The target is prefoldin from Oligohymenophorea.

Target sequence: MEQQQQQVSQEVVQQYNKLKMEYSELLRTSMDIEEEKRENQLVIETIKNLETERRCWRLVGGVLVERTLGEVLNSLKENVESFEKTGVNFSTALKNKEKQLLDFENTHNLRPNRDNFGKKDDGTKKNTGVLA

Starting minibinder: QLLEGEREEIPVIPDDDDDDDITAERRTYRTPKGTYYLIILIDKDGEESAFVAKEGSNLAQIGIEPIDVDEALAELEAIIAAQ

A model of the two together, with the target as the first chain:
Amino acid sequence: MEQQQQQVSQEVVQQYNKLKMEYSELLRTSMDIEEEKRENQLVIETIKNLETERRCWRLVGGVLVERTLGEVLNSLKENVESFEKTGVNFSTALKNKEKQLLDFENTHNLRPNRDNFGKKDDGTKKNTGVLA
Amino acid sequence: QLLEGEREEIPVIPDDDDDDDITAERRTYRTPKGTYYLIILIDKDGEESAFVAKEGSNLAQIGIEPIDVDEALAELEAIIAAQ
């Protein structure tokens, strides 16, 4: 085996960077999905008490379609359900990628990012600084 | 003051058989955060109303109550300025 302090091979570094990039991409996508879900939920809460037969308009593929508010409300609820399902899939993928990173770091004696005072547990996540 | 958008007449599909003769126009505005539309509805008397839509967002493609065209345009300008 190579020496412990400096013998992280180029292949190991490249794979580590690839794993970190994949994690970052999954995180960004997961955050986008949660944002879209929240936006639909806010509109639902805003309009849920209006008259079901209220006239609304929806732009669909370059065509303007008249809809009732009831139809719009149902469509928004379906969107939330879809984002929830997709969000669960990405949350699971994030957890799997985190485990892959932890296992990779332990196998190759890599130092994780130490922004939280040198803690080695990457499963504990603080969510401070995120505004909703 | 927005750049002049691409203007096109677009089809309108009514929900029922009421006698409203509505025609619609779409103006397209490309911005750093995506493509926005000003959707202008024109009734049989030539009265115009409008709402703002955003491409790729189901939420932002719904007009619950169209407003005056100048007000909708001001809303779009504010959205772009906040980017």

All structures and binding outcomes described here come from computation, and none from experiment.

## Design 1

What do K54R and I62T do to the starting binder?

Result: Predicted affinity holds about level, so the start remains the working design. In a binder loop, Ile62 rests against target Arg58 and Val72, while the smaller threonine keeps only Val72. Strand position 54 makes no lasting contact with either side chain.

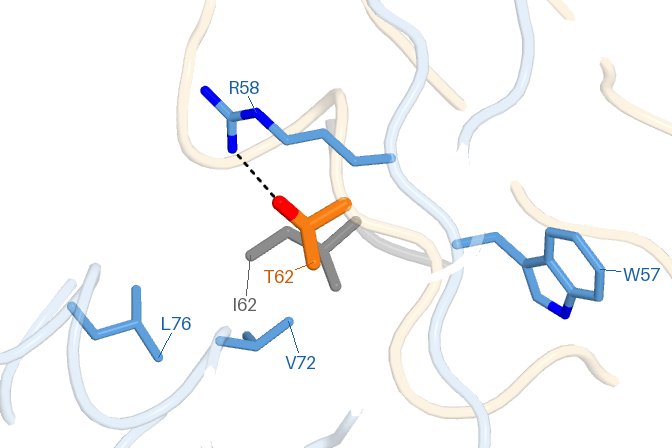
I62T is shown with the old side chain in gray, the new one in orange, and target Trp57, Arg58, Val72 and Leu76 in blue. Dashes in these pictures mark polar contacts in a single prediction; the text follows the consensus of the predictions, so the two can differ.

## Design 2

How do Q61P, G63T and V69P fare together?

Result: The design underperforms in silico and is dropped. Binder loop residues Gln61 and Gly63 lose their backbone hydrogen bonds to target Leu59 and Trp57, and binder Asp15 lets go of target Glu66. Proline lacks an amide hydrogen and threonine is less flexible than glycine, so either could upset the pairing. Pro69, away from the target, might also strain the binder's helix.

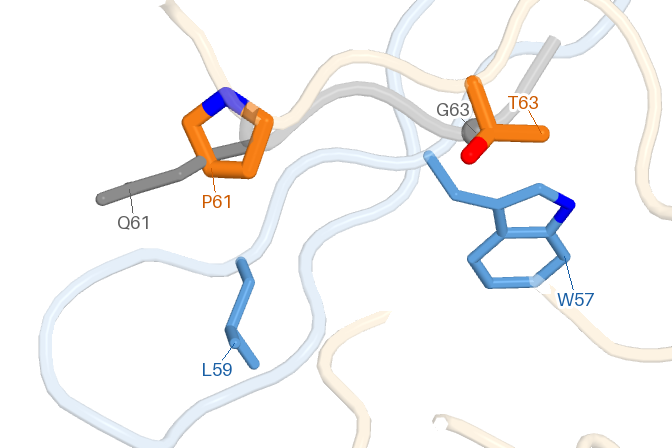
Q61P and G63T appear beside target Trp57 and Leu59.

## Design 3

What follows from A53I in the binder's third strand?

Result: Computed binding hardly moves, and Ala53 stays. Isoleucine presses against target Leu59, which alanine only grazes. However, binder Ile39 loses that same leucine, and binder Leu41 and Phe51 lose target Leu64, so the added bulk seems to trade some contacts for others.

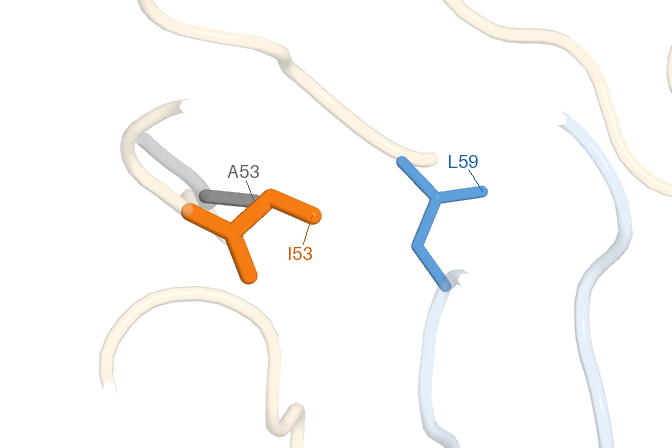
A53I is shown near target Leu59, with the old binder laid onto the new pose.

## Design 4

How does the binder respond to the loop mutation L59Y?

Result: The modelled interaction is about as strong as before, and the mutation is not kept. Binder Leu59 touches Glu39 and Val43 on a target helix. Tyrosine retains only Val43, and its larger ring finds no new partner.

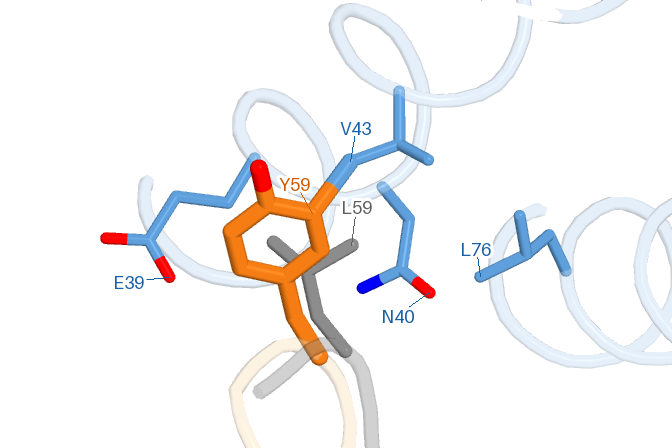
L59Y is drawn with target Glu39, Asn40, Val43 and Leu76.

## Design 5

What happens with I10K?

Result: Predicted affinity falls sharply, and Ile10 stays. This binder loop residue only brushes target Leu59, Gly62 and Leu64, yet with lysine the binder cannot be placed reliably. A charge may be costly beside this nonpolar patch, though such light contacts do not explain the size of the drop.

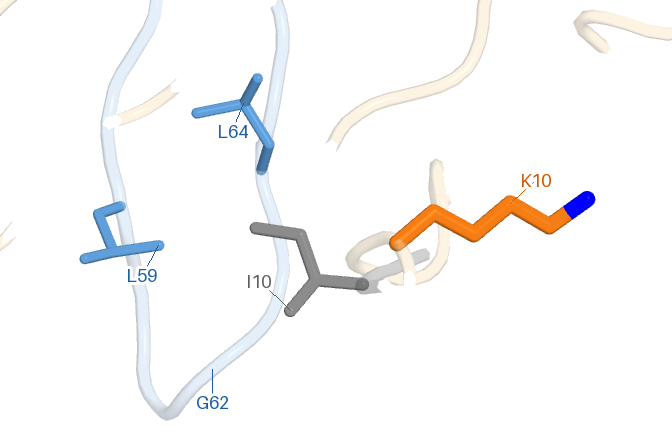
I10K is laid onto the earlier design's pose beside target Leu59, Gly62 and Leu64.

## Design 6

What is the combined effect of P11Q, P14R and R26S?

Result: The design performs much like the working design in silico and is set aside. Binder Gln11 preserves proline's contact with target Val63 and its backbone bond to Leu64. Where binder Pro14 only skims target Glu66, arginine forms a salt bridge and also reaches Trp57. Binder Ser26 gives up faint contacts with target Leu59 and Gly62. A new salt bridge thus need not bring a net gain.

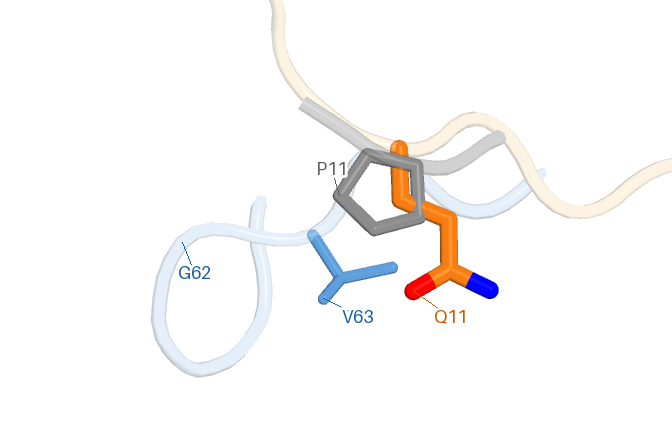
P11Q appears with target Gly62 and Val63.

## Design 7

Where do I10F and N58S lead?

Result: Computed binding goes down, and neither is kept. Binder Ile10 lies lightly against the patch around target Leu64, and binder Asn58 grazes target Arg58 and Asn79. The variant has no dependable bound arrangement. The phenyl ring may fit poorly, but its effect cannot be separated from the serine's.

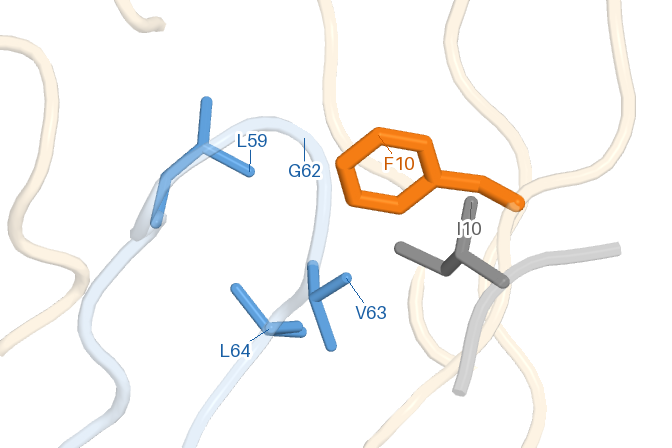
I10F is shown among target Leu59, Gly62, Val63 and Leu64.

## Design 8

Does P66A make a difference?

Result: Predicted affinity is essentially unchanged, and the working design stands. Binder Pro66 leans on target Trp57 from a loop, whereas alanine makes no steady contact. That particular contact appears dispensable.

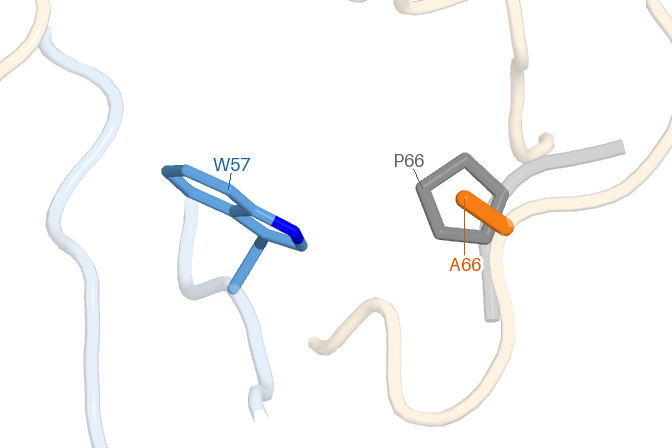
P66A is drawn beside target Trp57.

## Design 9

What does F51A do in the binder's third strand?

Result: The modelled interaction gets much weaker, so Phe51 stays. Its ring lies against target Trp57 and Leu64, and with alanine no reliable complex emerges. This lone mutation suggests that a methyl group is too small to cover that hydrophobic surface.

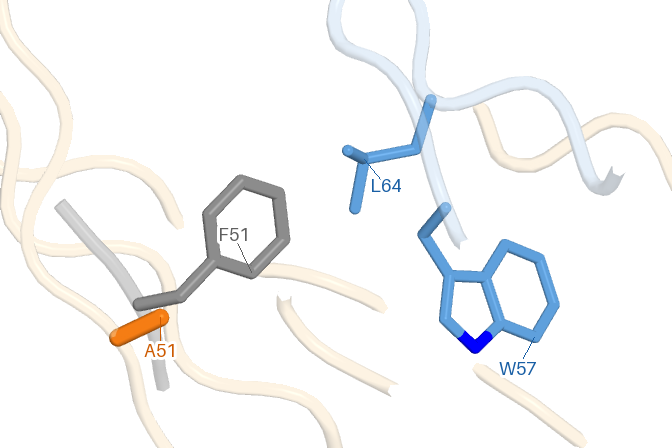
F51A appears with target Trp57 and Leu64.

## Design 10

How does a design carrying I13V, A24K and F51R compare?

Result: It underperforms by a wide margin in silico and is discarded. In the working design, Ile13 touches target Val63 and pairs with the target backbone, Ala24 grazes target Leu64, and Phe51 covers target Trp57 and Leu64. The variant cannot be positioned with confidence. Two positive charges near nonpolar residues are a plausible cause, although the shorter valine may contribute.

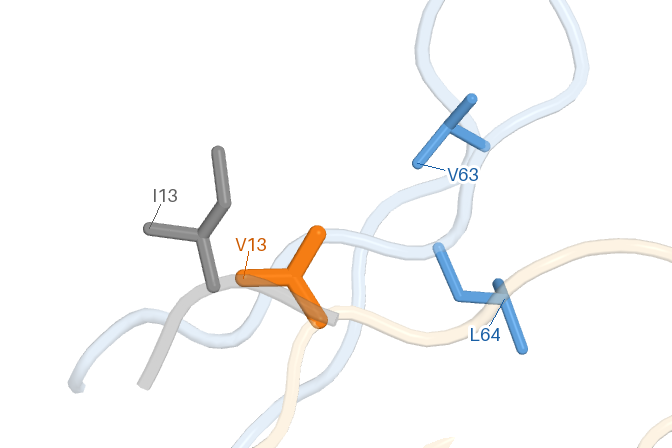
I13V is shown next to target Val63 and Leu64.

## Design 11

What comes of P11W?

Result: Computed binding stays about the same, and Pro11 is retained. Tryptophan loses the contact with target Val63 but keeps the backbone bond to Leu64. Proline, glutamine and tryptophan all make this bond, suggesting that the backbone matters more here than the side chain.

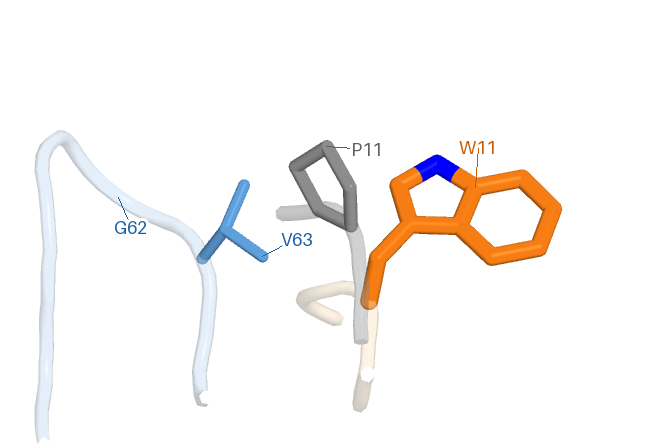
P11W is drawn with target Gly62 and Val63.

## Design 12

What happens when D15H, A53R and I64A are combined?

Result: Predicted affinity decreases, and the set is dropped. Binder His15 adds contacts with target Arg67, Thr68 and Glu71, and binder Arg53 bonds to the backbone of target Trp57. But Ala64 loses isoleucine's packing against target Ile47 and Cys56. Binder Phe51 and Leu59 also lose hydrophobic contacts, and Gln61 its backbone bond. These losses probably outweigh the gains, though no single mutation can be blamed.

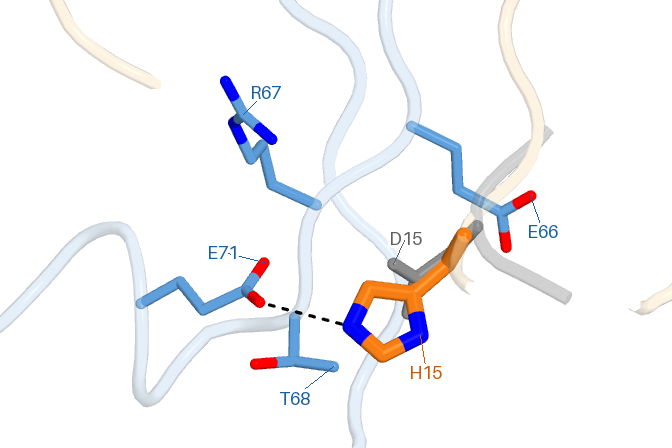
D15H appears with target Glu66, Arg67, Thr68 and Glu71.

## Design 13

How does Q61H play out?

Result: The modelled interaction changes little, so Gln61 stays. Histidine keeps the backbone bond to target Leu59 and adds packing there, while binder Pro66 slips off target Trp57. Unlike proline, histidine has an ordinary backbone, which may be why it is tolerated.

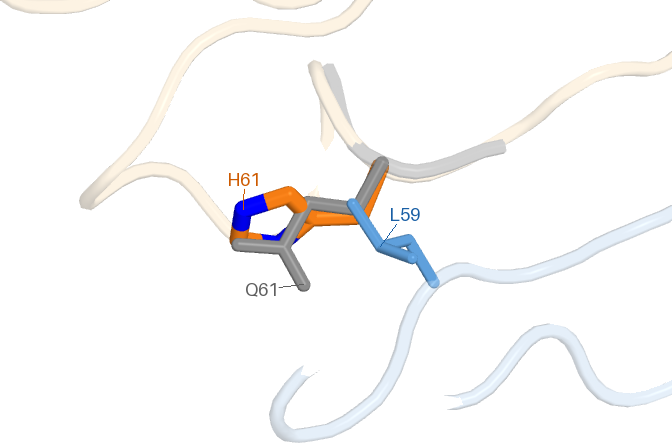
Q61H is shown beside target Leu59.

## Design 14

What is the effect of I10H?

Result: Predicted affinity falls, and the mutation is left behind. Isoleucine's glancing contacts with target Leu59, Gly62 and Leu64 give way to an uncertain placement of the binder. Taken with the lysine and phenylalanine designs, this suggests a preference for an aliphatic side chain.

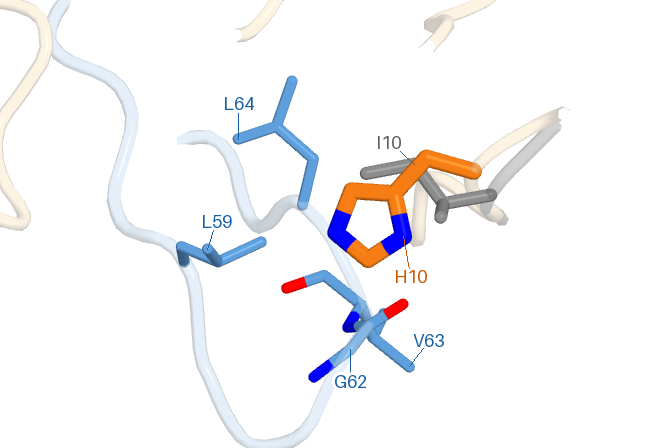
I10H is laid onto the earlier design's pose near target Leu59, Gly62, Val63 and Leu64.

## Design 15

How does the binder fare with L59A?

Result: Computed binding goes up, and this becomes the working design. Leucine touches target Glu39 and Val43, whereas alanine sits against Glu39 and Asn40, and binder Ser57 gains a hydrogen bond to target Glu39. A small side chain may let the loop settle against the helix in a way that leucine and tyrosine do not.

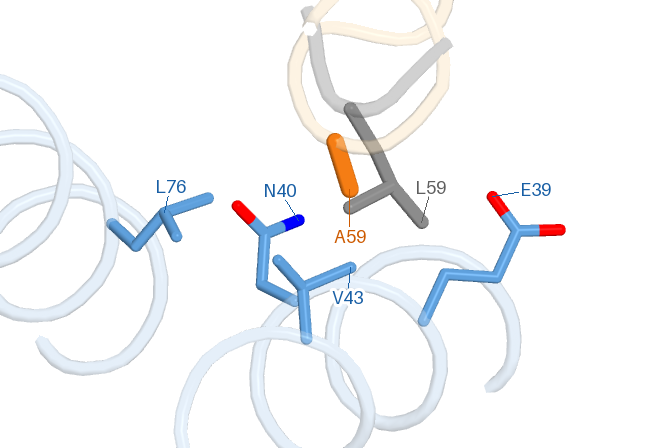
L59A is drawn with target Glu39, Asn40, Val43 and Leu76.

## Design 16

What do D15L, L41I and I64L do on top of L59A?

Result: The modelled interaction gets stronger, and all three are carried forward. Binder Leu15 keeps aspartate's packing and backbone bond with target Glu66 and adds Arg55 and Arg67. Binder Ile41 still meets target Trp57 and Leu64, while binder Leu64 keeps target Ile47 but loses Cys56 in this model. Nearby, binder Ile13 gains target Val65, Ile22 meets target Trp57, and Asp16 forms a salt bridge with target Arg55. Removing a negative charge beside a glutamate may help, but the mutations are not tested separately.

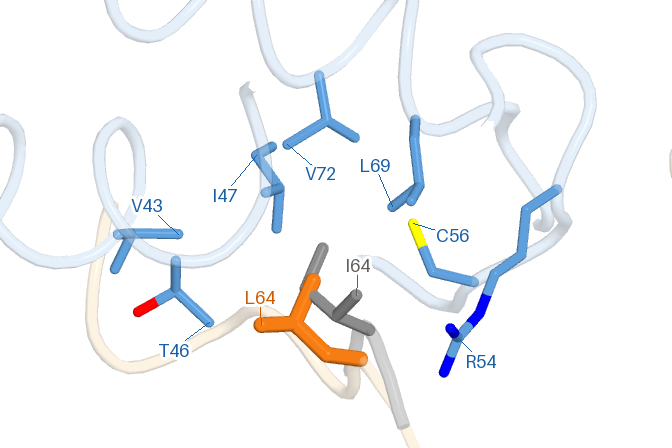
I64L appears among target residues including Val43, Ile47, Cys56 and Val72.

## Design 17

How do N58Y and I62L affect the working design?

Result: Predicted affinity rises, and both join the working design. Binder Asn58 only skims target Arg58 and Asn79, whereas tyrosine spreads over Arg58, Ser75 and Leu76. At binder position 62, leucine keeps target Val72 and exchanges Leu76 for Arg58. Together they seem to cover the surface between the target's strand and helix more fully.

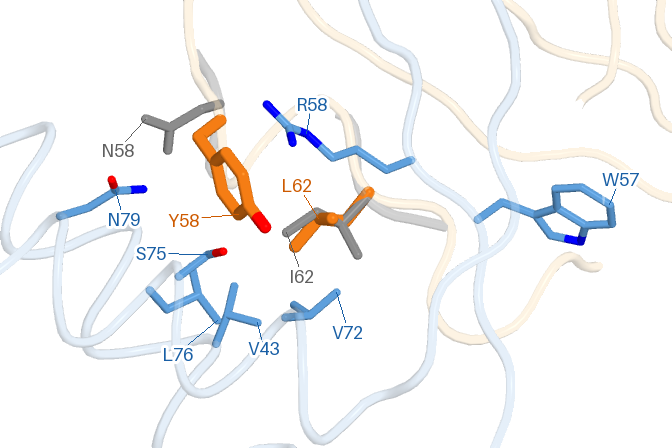
I62L and N58Y are shown with target residues including Arg58, Val72, Ser75 and Leu76.

## Design 18

What does D19A change?

Result: Computed binding is about level, and Asp19 stays. Neither side chain holds a contact with the target from this binder loop, which probably explains why removing the charge matters little.

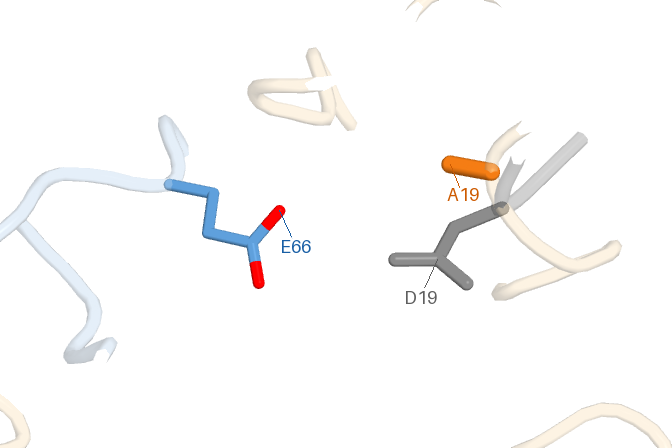
D19A is drawn with target Glu66.

## Overall

Which design comes out best?

Design 17, carrying D15L, L41I, N58Y, L59A, I62L and I64L, far outperforms the starting binder in silico, and its interface is predicted with confidence.

Final sequence: QLLEGEREEIPVIPLDDDDDDITAERRTYRTPKGTYYLIIIIDKDGEESAFVAKEGSYAAQLGLEPIDVDEALAELEAIIAAQ

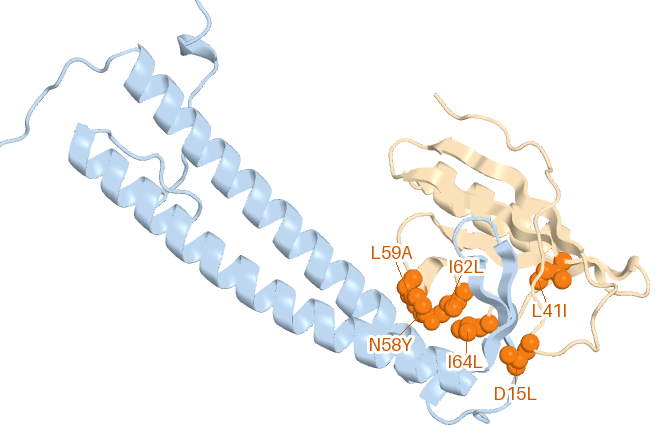
The final complex shows the target in pale blue, the binder in pale orange, and side chains that differ from the start as orange spheres.

What does this target want from a binder?

The predictions favor hydrophobic cover for target Trp57, Leu59 and Leu64, supplied by binder Tyr37, Ile39, Ile41 and the large ring of Phe51, with aliphatic Ile10 alongside. They also favor backbone pairing with the target's strands, through binder positions 11 and 13 on one side and position 61 and Gly63 on the other.

Toward the target's helices, the preferred binder has a small residue at 59, an aromatic at 58 together with leucine at 62, and a sizeable aliphatic residue at 64. Near target Arg55 and Glu66, it has nonpolar Leu15 beside acidic Asp16. Of the mutations kept, only L59A is tested alone.

The predictions argue against lysine or histidine at binder position 10 and against cutting Phe51 down to alanine. Combined mutations also cast doubt on phenylalanine at 10, arginine at 51, proline at 61, threonine at 63 and alanine at 64.